Designing a minibinder against prefoldin subunit 4

A tyrosine on a strand, close to helices bearing both acidic and hydrophobic side chains, marks this site on the target, prefoldin subunit 4 from Microbotryomycetes.

Target sequence: MRMLDESTSSQTDADTPVTLADQQNINAFSRLNSRVDEIQDELEQLAKKKEDLEEVETEMELVDEDETVMYKLDSTFLHLPASEVLALLQTSLDKVRTEVDRLEEEKQKCDEGMEGLKKELYAKFGNSINLERGD

Starting binder, 87 residues: SEEEEAAQKFLDYINEFAERVVEEAEGMSPEEREEYIEEQLEEMVEEVVNKSPELRKGLEAVKRSPDELERLARAFVKLHFFLRENR

The predicted pose of the binder on its target:
Amino acid sequence: MRMLDESTSSQTDADTPVTLADQQNINAFSRLNSRVDEIQDELEQLAKKKEDLEEVETEMELVDEDETVMYKLDSTFLHLPASEVLALLQTSLDKVRTEVDRLEEEKQKCDEGMEGLKKELYAKFGNSINLERGD
Amino acid sequence: SEEEEAAQKFLDYINEFAERVVEEAEGMSPEEREEYIEEQLEEMVEEVVNKSPELRKGLEAVKRSPDELERLARAFVKLHFFLRENR
Repeated sequence: MRMLDESTSSQTDADTPVTLADQQNINAFSRLNSRVDEIQDELEQLAKKKEDLEEVETEMELVDEDETVMYKLDSTFLHLPASEVLALLQTSLDKVRTEVDRLEEEKQKCDEGMEGLKKELYAKFGNSINLERGD
Repeated sequence: SEEEEAAQKFLDYINEFAERVVEEAEGMSPEEREEYIEEQLEEMVEEVVNKSPELRKGLEAVKRSPDELERLARAFVKLHFFLRENR
């Protein structure tokens, strides 16, 4: 992230000095911003996984519970009842939902931290910086 | 019963199809994998619907129409990816 120079004020040529604490706040904002991007990517991947597993669950509910899914393990075919497959799917979906909730909570904390840093840095540097997220 | 046997033959077929697709797709990029799966689904639908009366009877025995076959087979492919990843 770089300081923006506001060319409209030649009379405020006393550039506000950037202290070590200011640099640490700028770096903290940058780290939070990167983490939010990572969380958004993770949430997108989890949404895709959730959609796939829900599709499988829907189709498996239409199969009789005693019907089997053949599965290959080291040259041997194993048969799983549809009911056991459904239980595995439901467990995996619960894990996905829990992880989504955790990531959304973390994202909220990041957003709050970034908002606090943004207020502090804009109050000190005004138009000299740009802390808005890219869309 | 003959109906139960037809359903089991179809389920065996679709499971074997899905396992083969998953095994052959190993190592492909996400984009290559998706294209490969679509090609395999198209070939499988043609086989079941137009070339195998026995498999078509099996599809009916599991209470699905030819219009639903691709969706069902895709779900089995996704299921087999899931089972492989959870090992």

No experiment stands behind the structures or binding outcomes here; all are predictions. Each mutant is made from, and compared with, the best design so far. Residues belong to the binder unless identified as the target's.

1. Q: Is E4K predicted to bind better, worse or the same as the starting design? A: Better. In helix 1, E4 has no lasting partner, whereas lysine forms a salt bridge with target D66. A positive charge probably suits this acidic target loop. E4K is carried forward.

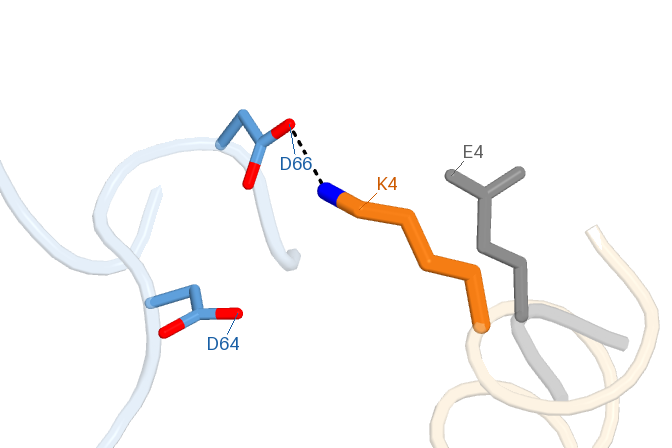
E4K beside target D64 and D66, with the old side chain gray, the new one orange and target residues blue. In every panel, a dashed line is a polar contact in that particular model; the description keeps to bonds found in a majority of the models.

2. Q: For predicted binding, is R87Q an improvement or a regression? A: Neither; it performs on par. The terminal arginine rests against target L73, while glutamine finds no steady contact, suggesting that this touch contributes little here. R87 stays.

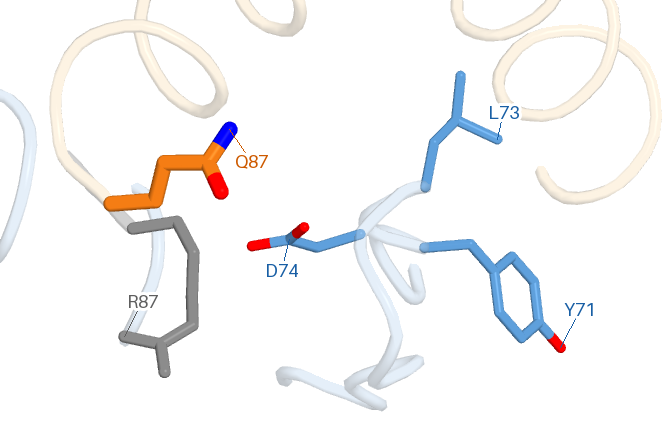
R87Q with target Y71, L73 and D74.

3. Q: Does R71S make this a better binder? A: No, a worse one, by prediction. R71 in helix 4 forms a salt bridge with target E59, which serine only grazes. The binder shifts, and N15 and E16 lose contacts along the target strand, so the charge pair may help position it. R71 stays.

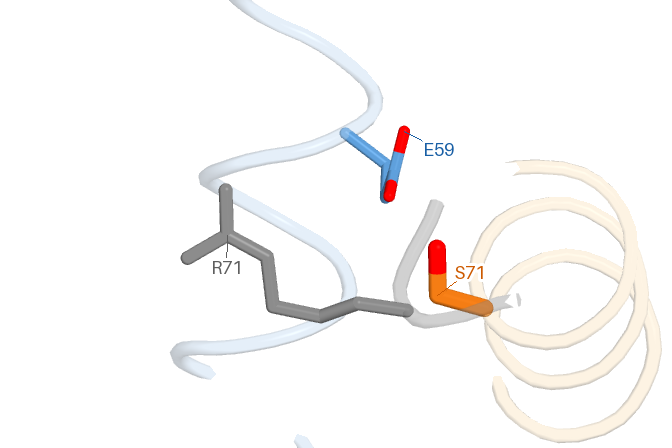
R71S with target E59.

4. Q: Does A75F+K78Y+L83S compromise recognition of the target? A: Yes, predicted recognition suffers greatly. Beforehand, on helix 4, A75 lies against target E59, K78 forms salt bridges with target D52 and E55, and L83 meets target Y71. The mutant cannot be placed reliably. Crowding, lost charge and lost hydrophobic surface are all plausible causes, and the set is dropped.

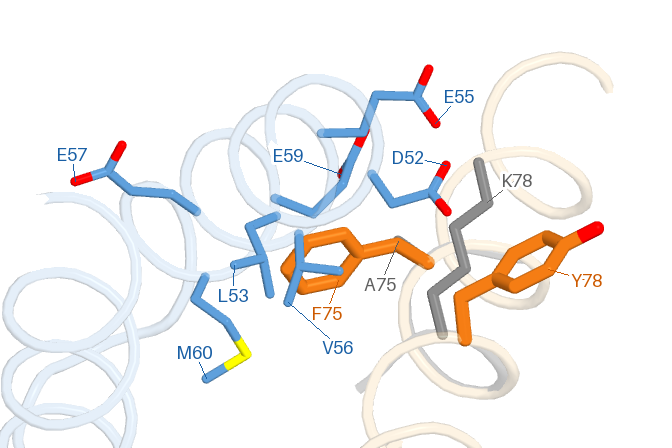
K78Y and A75F laid onto the earlier design's pose, near target D52, E55, V56 and E59.

5. Q: Could Q8T+E19W+L83A cost the binder some of its grip? A: Yes, the modelled grip loosens. In helix 1, T8 loses glutamine's hydrogen bond to target T68, while W19 keeps the contact with target K72 and adds target F77. A83 still touches target Y71, but neighboring helix 4 contacts rearrange. No single mutation can be blamed, and none is kept.

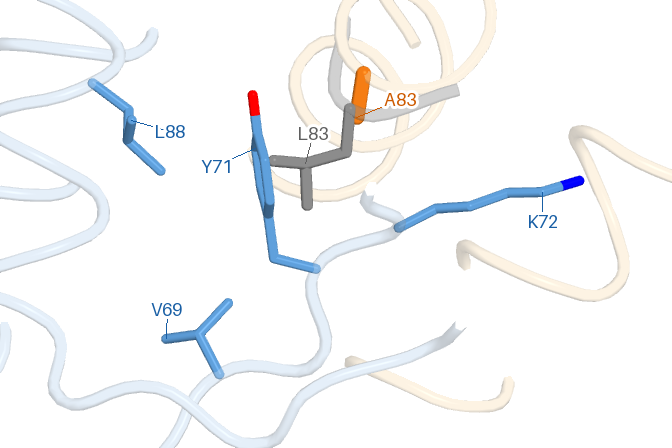
L83A with target V69, Y71, K72 and L88.

6. Q: Would L83I hurt how this binder sticks to the target? A: Yes, it's predicted to hurt. Leucine leans on target Y71, whereas isoleucine meets target L80 instead. Losses elsewhere include the salt bridge from E23 to target K72. Since both side chains are hydrophobic and equal in size, branching probably makes the difference. L83 stays.

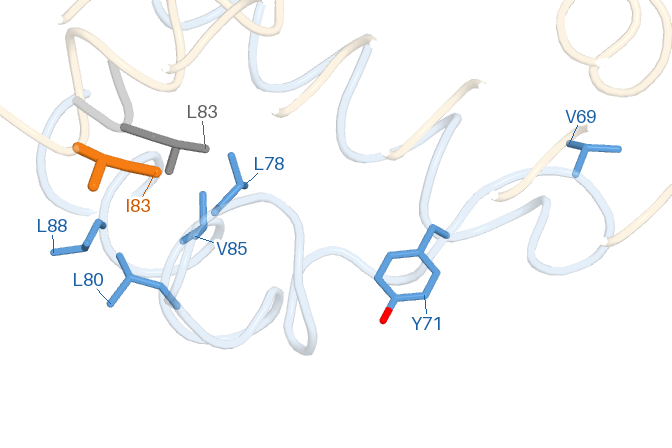
L83I among target residues including Y71 and L80.

7. Q: Is H80M better, worse or the same for binding? A: Far worse, as computed. H80 in helix 4 hydrogen-bonds to the backbone of target M70 and sits against target Y71. Methionine merely brushes target M70 and K72, the binder moves, and helix 1 loses contacts. The position seems to need a polar partner for that backbone. H80 stays.

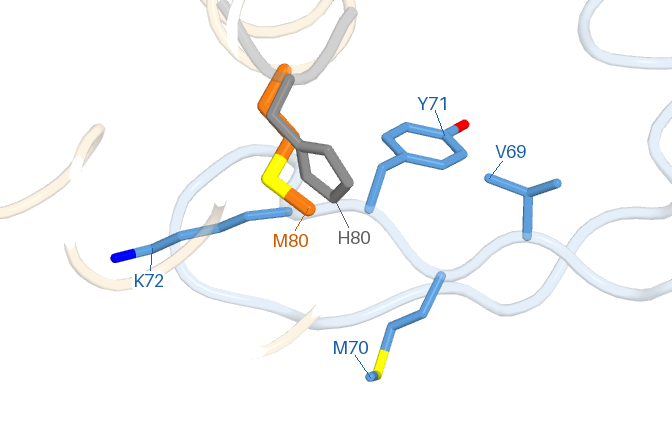
H80M with target V69, M70, Y71 and K72.

8. Q: Is E19L+L72G+L79V an improvement or a regression? A: A large predicted regression. Originally E19 touches target K72, L72 touches target E59, and L79 nestles among target V56, V69 and V85. No dependable bound arrangement emerges for the mutant. Glycine may destabilize helix 4 and valine may underfill the hydrophobic patch, but the effects cannot be separated. All are discarded.

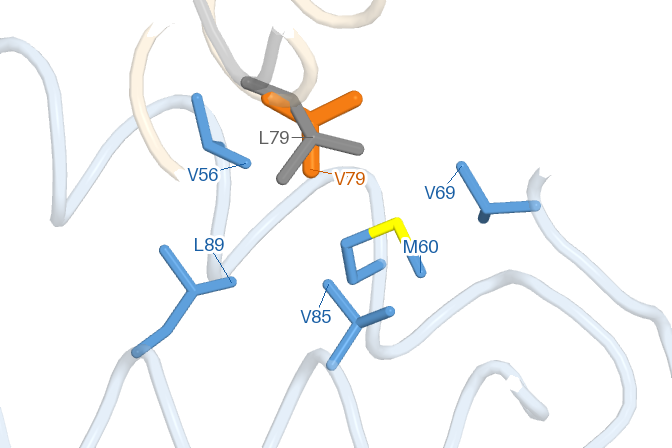
L79V with target V56, M60, V69, V85 and L89.

9. Q: Does A7M+R64F+F82V make this a better binder? A: No, it is predicted to be far worse. Before mutation, A7 in helix 1 skims target E67, loop residue R64 pairs with target E59, and F82 in helix 4 lies among target L53, L88, L89 and S92. The mutant's placement is too uncertain to describe. Losing either the charge or the large ring could matter, and nothing is kept.

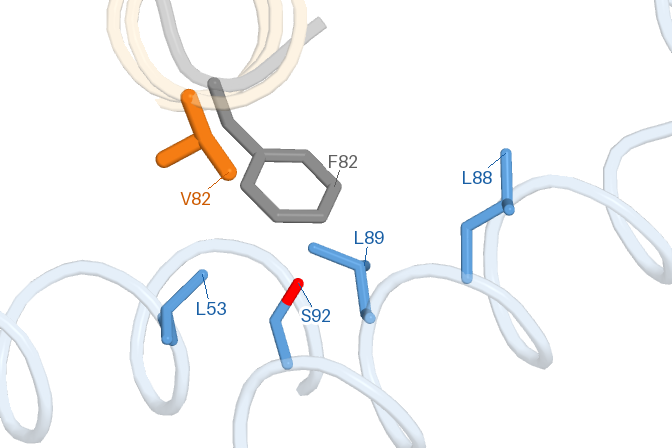
F82V with target L53, L88, L89 and S92.

10. Q: Does E19I+S65D+R87Q compromise recognition of the target? A: No, predicted recognition improves. Where E19 meets only target K72, isoleucine spreads over target M70, Y71, K72 and F77, a largely nonpolar surface that plausibly suits it. Loop position 65 has no steady contact either way. Q87 now keeps the touch on target L73 and hydrogen-bonds to target Y71 and the backbone of target K72. R87Q alone makes little difference in mutant 2, but nothing isolates the source of this gain. All three are carried forward.

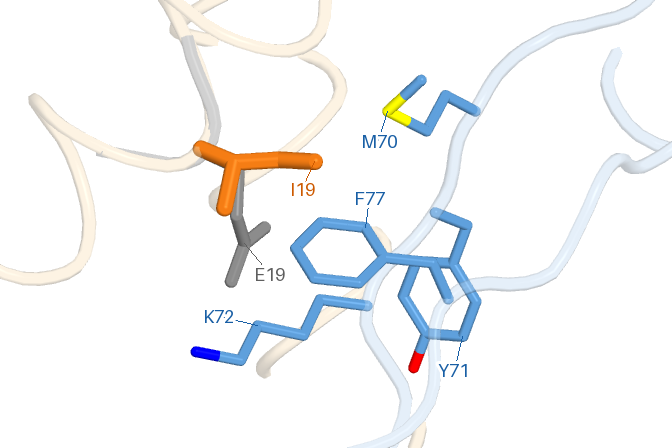
E19I with target M70, Y71, K72 and F77.

11. Q: Could V45A cost the binder some of its grip? A: No, the predicted grip stays about as before. Neither side chain at this helix 2 position engages the target, which may explain the tolerance, although Q87 loses its hydrogen bond to the backbone of target K72. V45 stays.

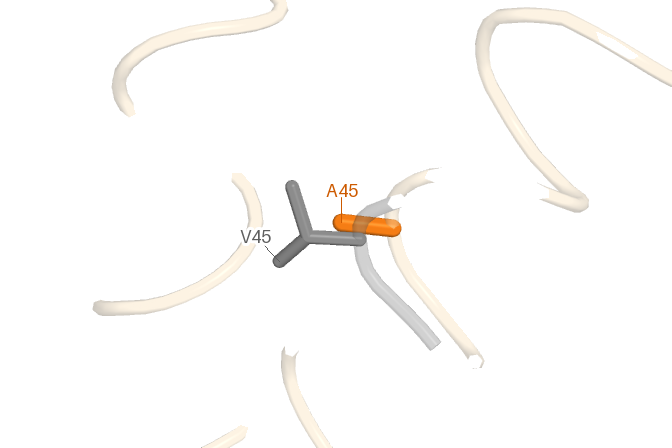
V45A, with no target residue close enough to draw.

12. Q: Would R64M hurt how this binder sticks? A: Yes, it's predicted to hurt badly. Arginine forms a salt bridge with target E59 and rests on target L62; methionine holds neither. I19 and L83 also lose interactions with target Y71. As mutant 9 also allows, a positive charge here probably helps seat the binder. R64 stays.

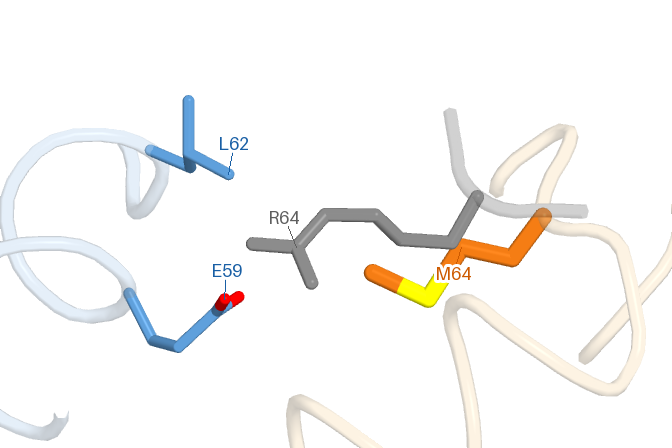
R64M with target E59 and L62.

13. Q: Is N15Q better, worse or the same for binding? A: Far worse, by prediction. N15 in helix 1 lies against target V69 and M70. Glutamine keeps the first contact and hydrogen-bonds to the backbone of target M70, but Q8 loses its bond to the backbone of target T68, and I19 leaves target Y71. The extra length may disturb its neighbors' fit. N15 stays.

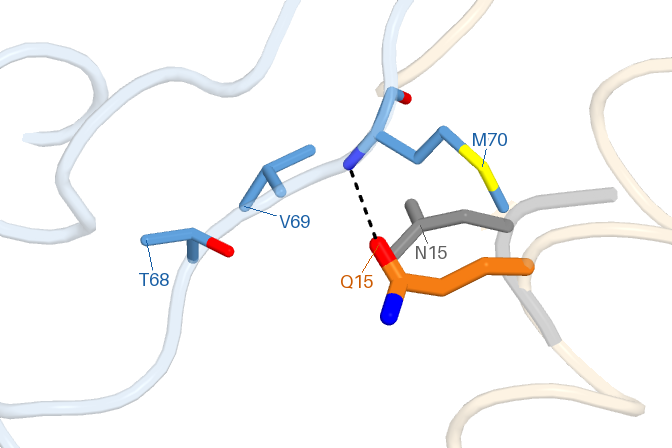
N15Q with target T68, V69 and M70.

14. Q: Is N15S+I37V+H80Q an improvement or a regression? A: A predicted improvement. Serine gives up asparagine's contact with target V69 but hydrogen-bonds to the backbone of target M70, and Q80 preserves histidine's bond to that same residue's backbone. Position 37 in helix 2 remains off the interface. Elsewhere, F76 gains target V69 and R64 leaves target L62. A short polar side chain at 15 may fit the strand more easily, though no mutation is isolated. All three are carried forward.

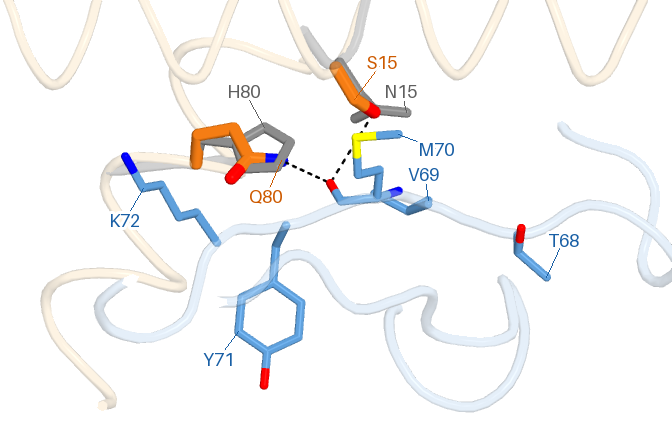
H80Q and N15S along target T68 through K72.

15. Q: Does S15P+L72Q+Q87I make this a better binder? A: No, a far worse one in the model. Proline loses serine's hydrogen bond to target M70 and may distort helix 1, where K4 and Q8 also lose their bonds to the target. Position 72 scarcely reaches target E59 either way, and I87 keeps target Y71 but loses target L73. Proline is a likely but unproven culprit, and the set is dropped.

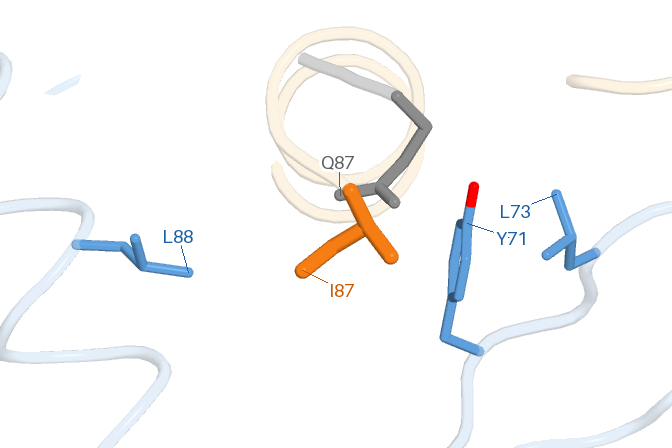
Q87I with target Y71, L73 and L88.

16. Q: Does L79F+Q80D+F82L compromise recognition of the target? A: Yes, predicted recognition is compromised. F79 trades target V69 for target L89. D80, normally unable to donate a side-chain hydrogen bond, loses the link to the backbone of target M70. L82 keeps target L53 and adds target K49, but leaves target L88, L89 and S92. Any of these could contribute, and none is kept.

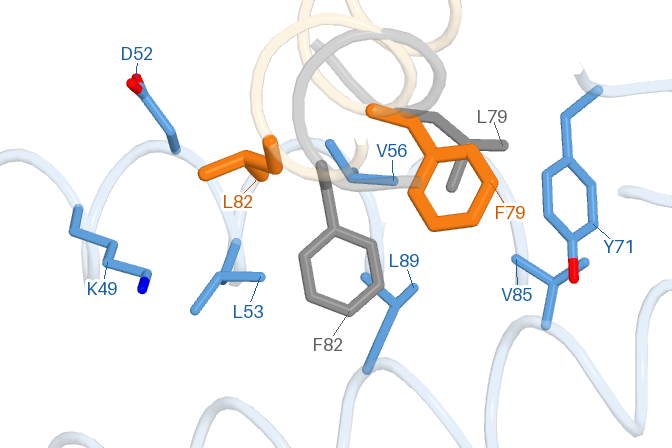
L79F and F82L among target residues including K49, L53, V56, V85 and L89.

The best design overall is mutant 14, which carries E4K+N15S+E19I+I37V+S65D+H80Q+R87Q and is predicted to bind far better than the start.

Final sequence: SEEKEAAQKFLDYISEFAIRVVEEAEGMSPEEREEYVEEQLEEMVEEVVNKSPELRKGLEAVKRDPDELERLARAFVKLQFFLRENQ

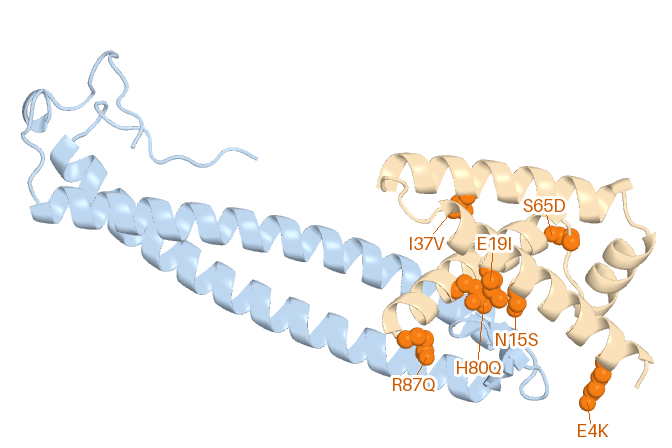
The final complex, with the target pale blue, the binder pale orange and side chains that differ from the start as orange spheres.

Along the target's strand and adjoining loop, the predictions favor a positive charge at binder position 4 for target D66, and hydrogen-bonding side chains for the backbone of target M70: a short one at 15, and glutamine or histidine at 80. The favored design also sets Q8 against target T68 and I19 against target M70 and F77, though support for these, and for S15, comes from combined mutations. Beside target Y71, leucine is preferred at 83.

Facing the target's helices, the predictions favor keeping L79 and F82 on the hydrophobic patch, K78 by target D52 and E55, and a small residue at 75, again judging from combined mutations. They also favor retaining R64 and R71, although their earlier salt bridges to target E59 are not among the final design's steady contacts. They weigh against removing those charges, placing glutamine or proline at 15, putting methionine or aspartate at 80, and reshaping the hydrophobic side chains of helix 4.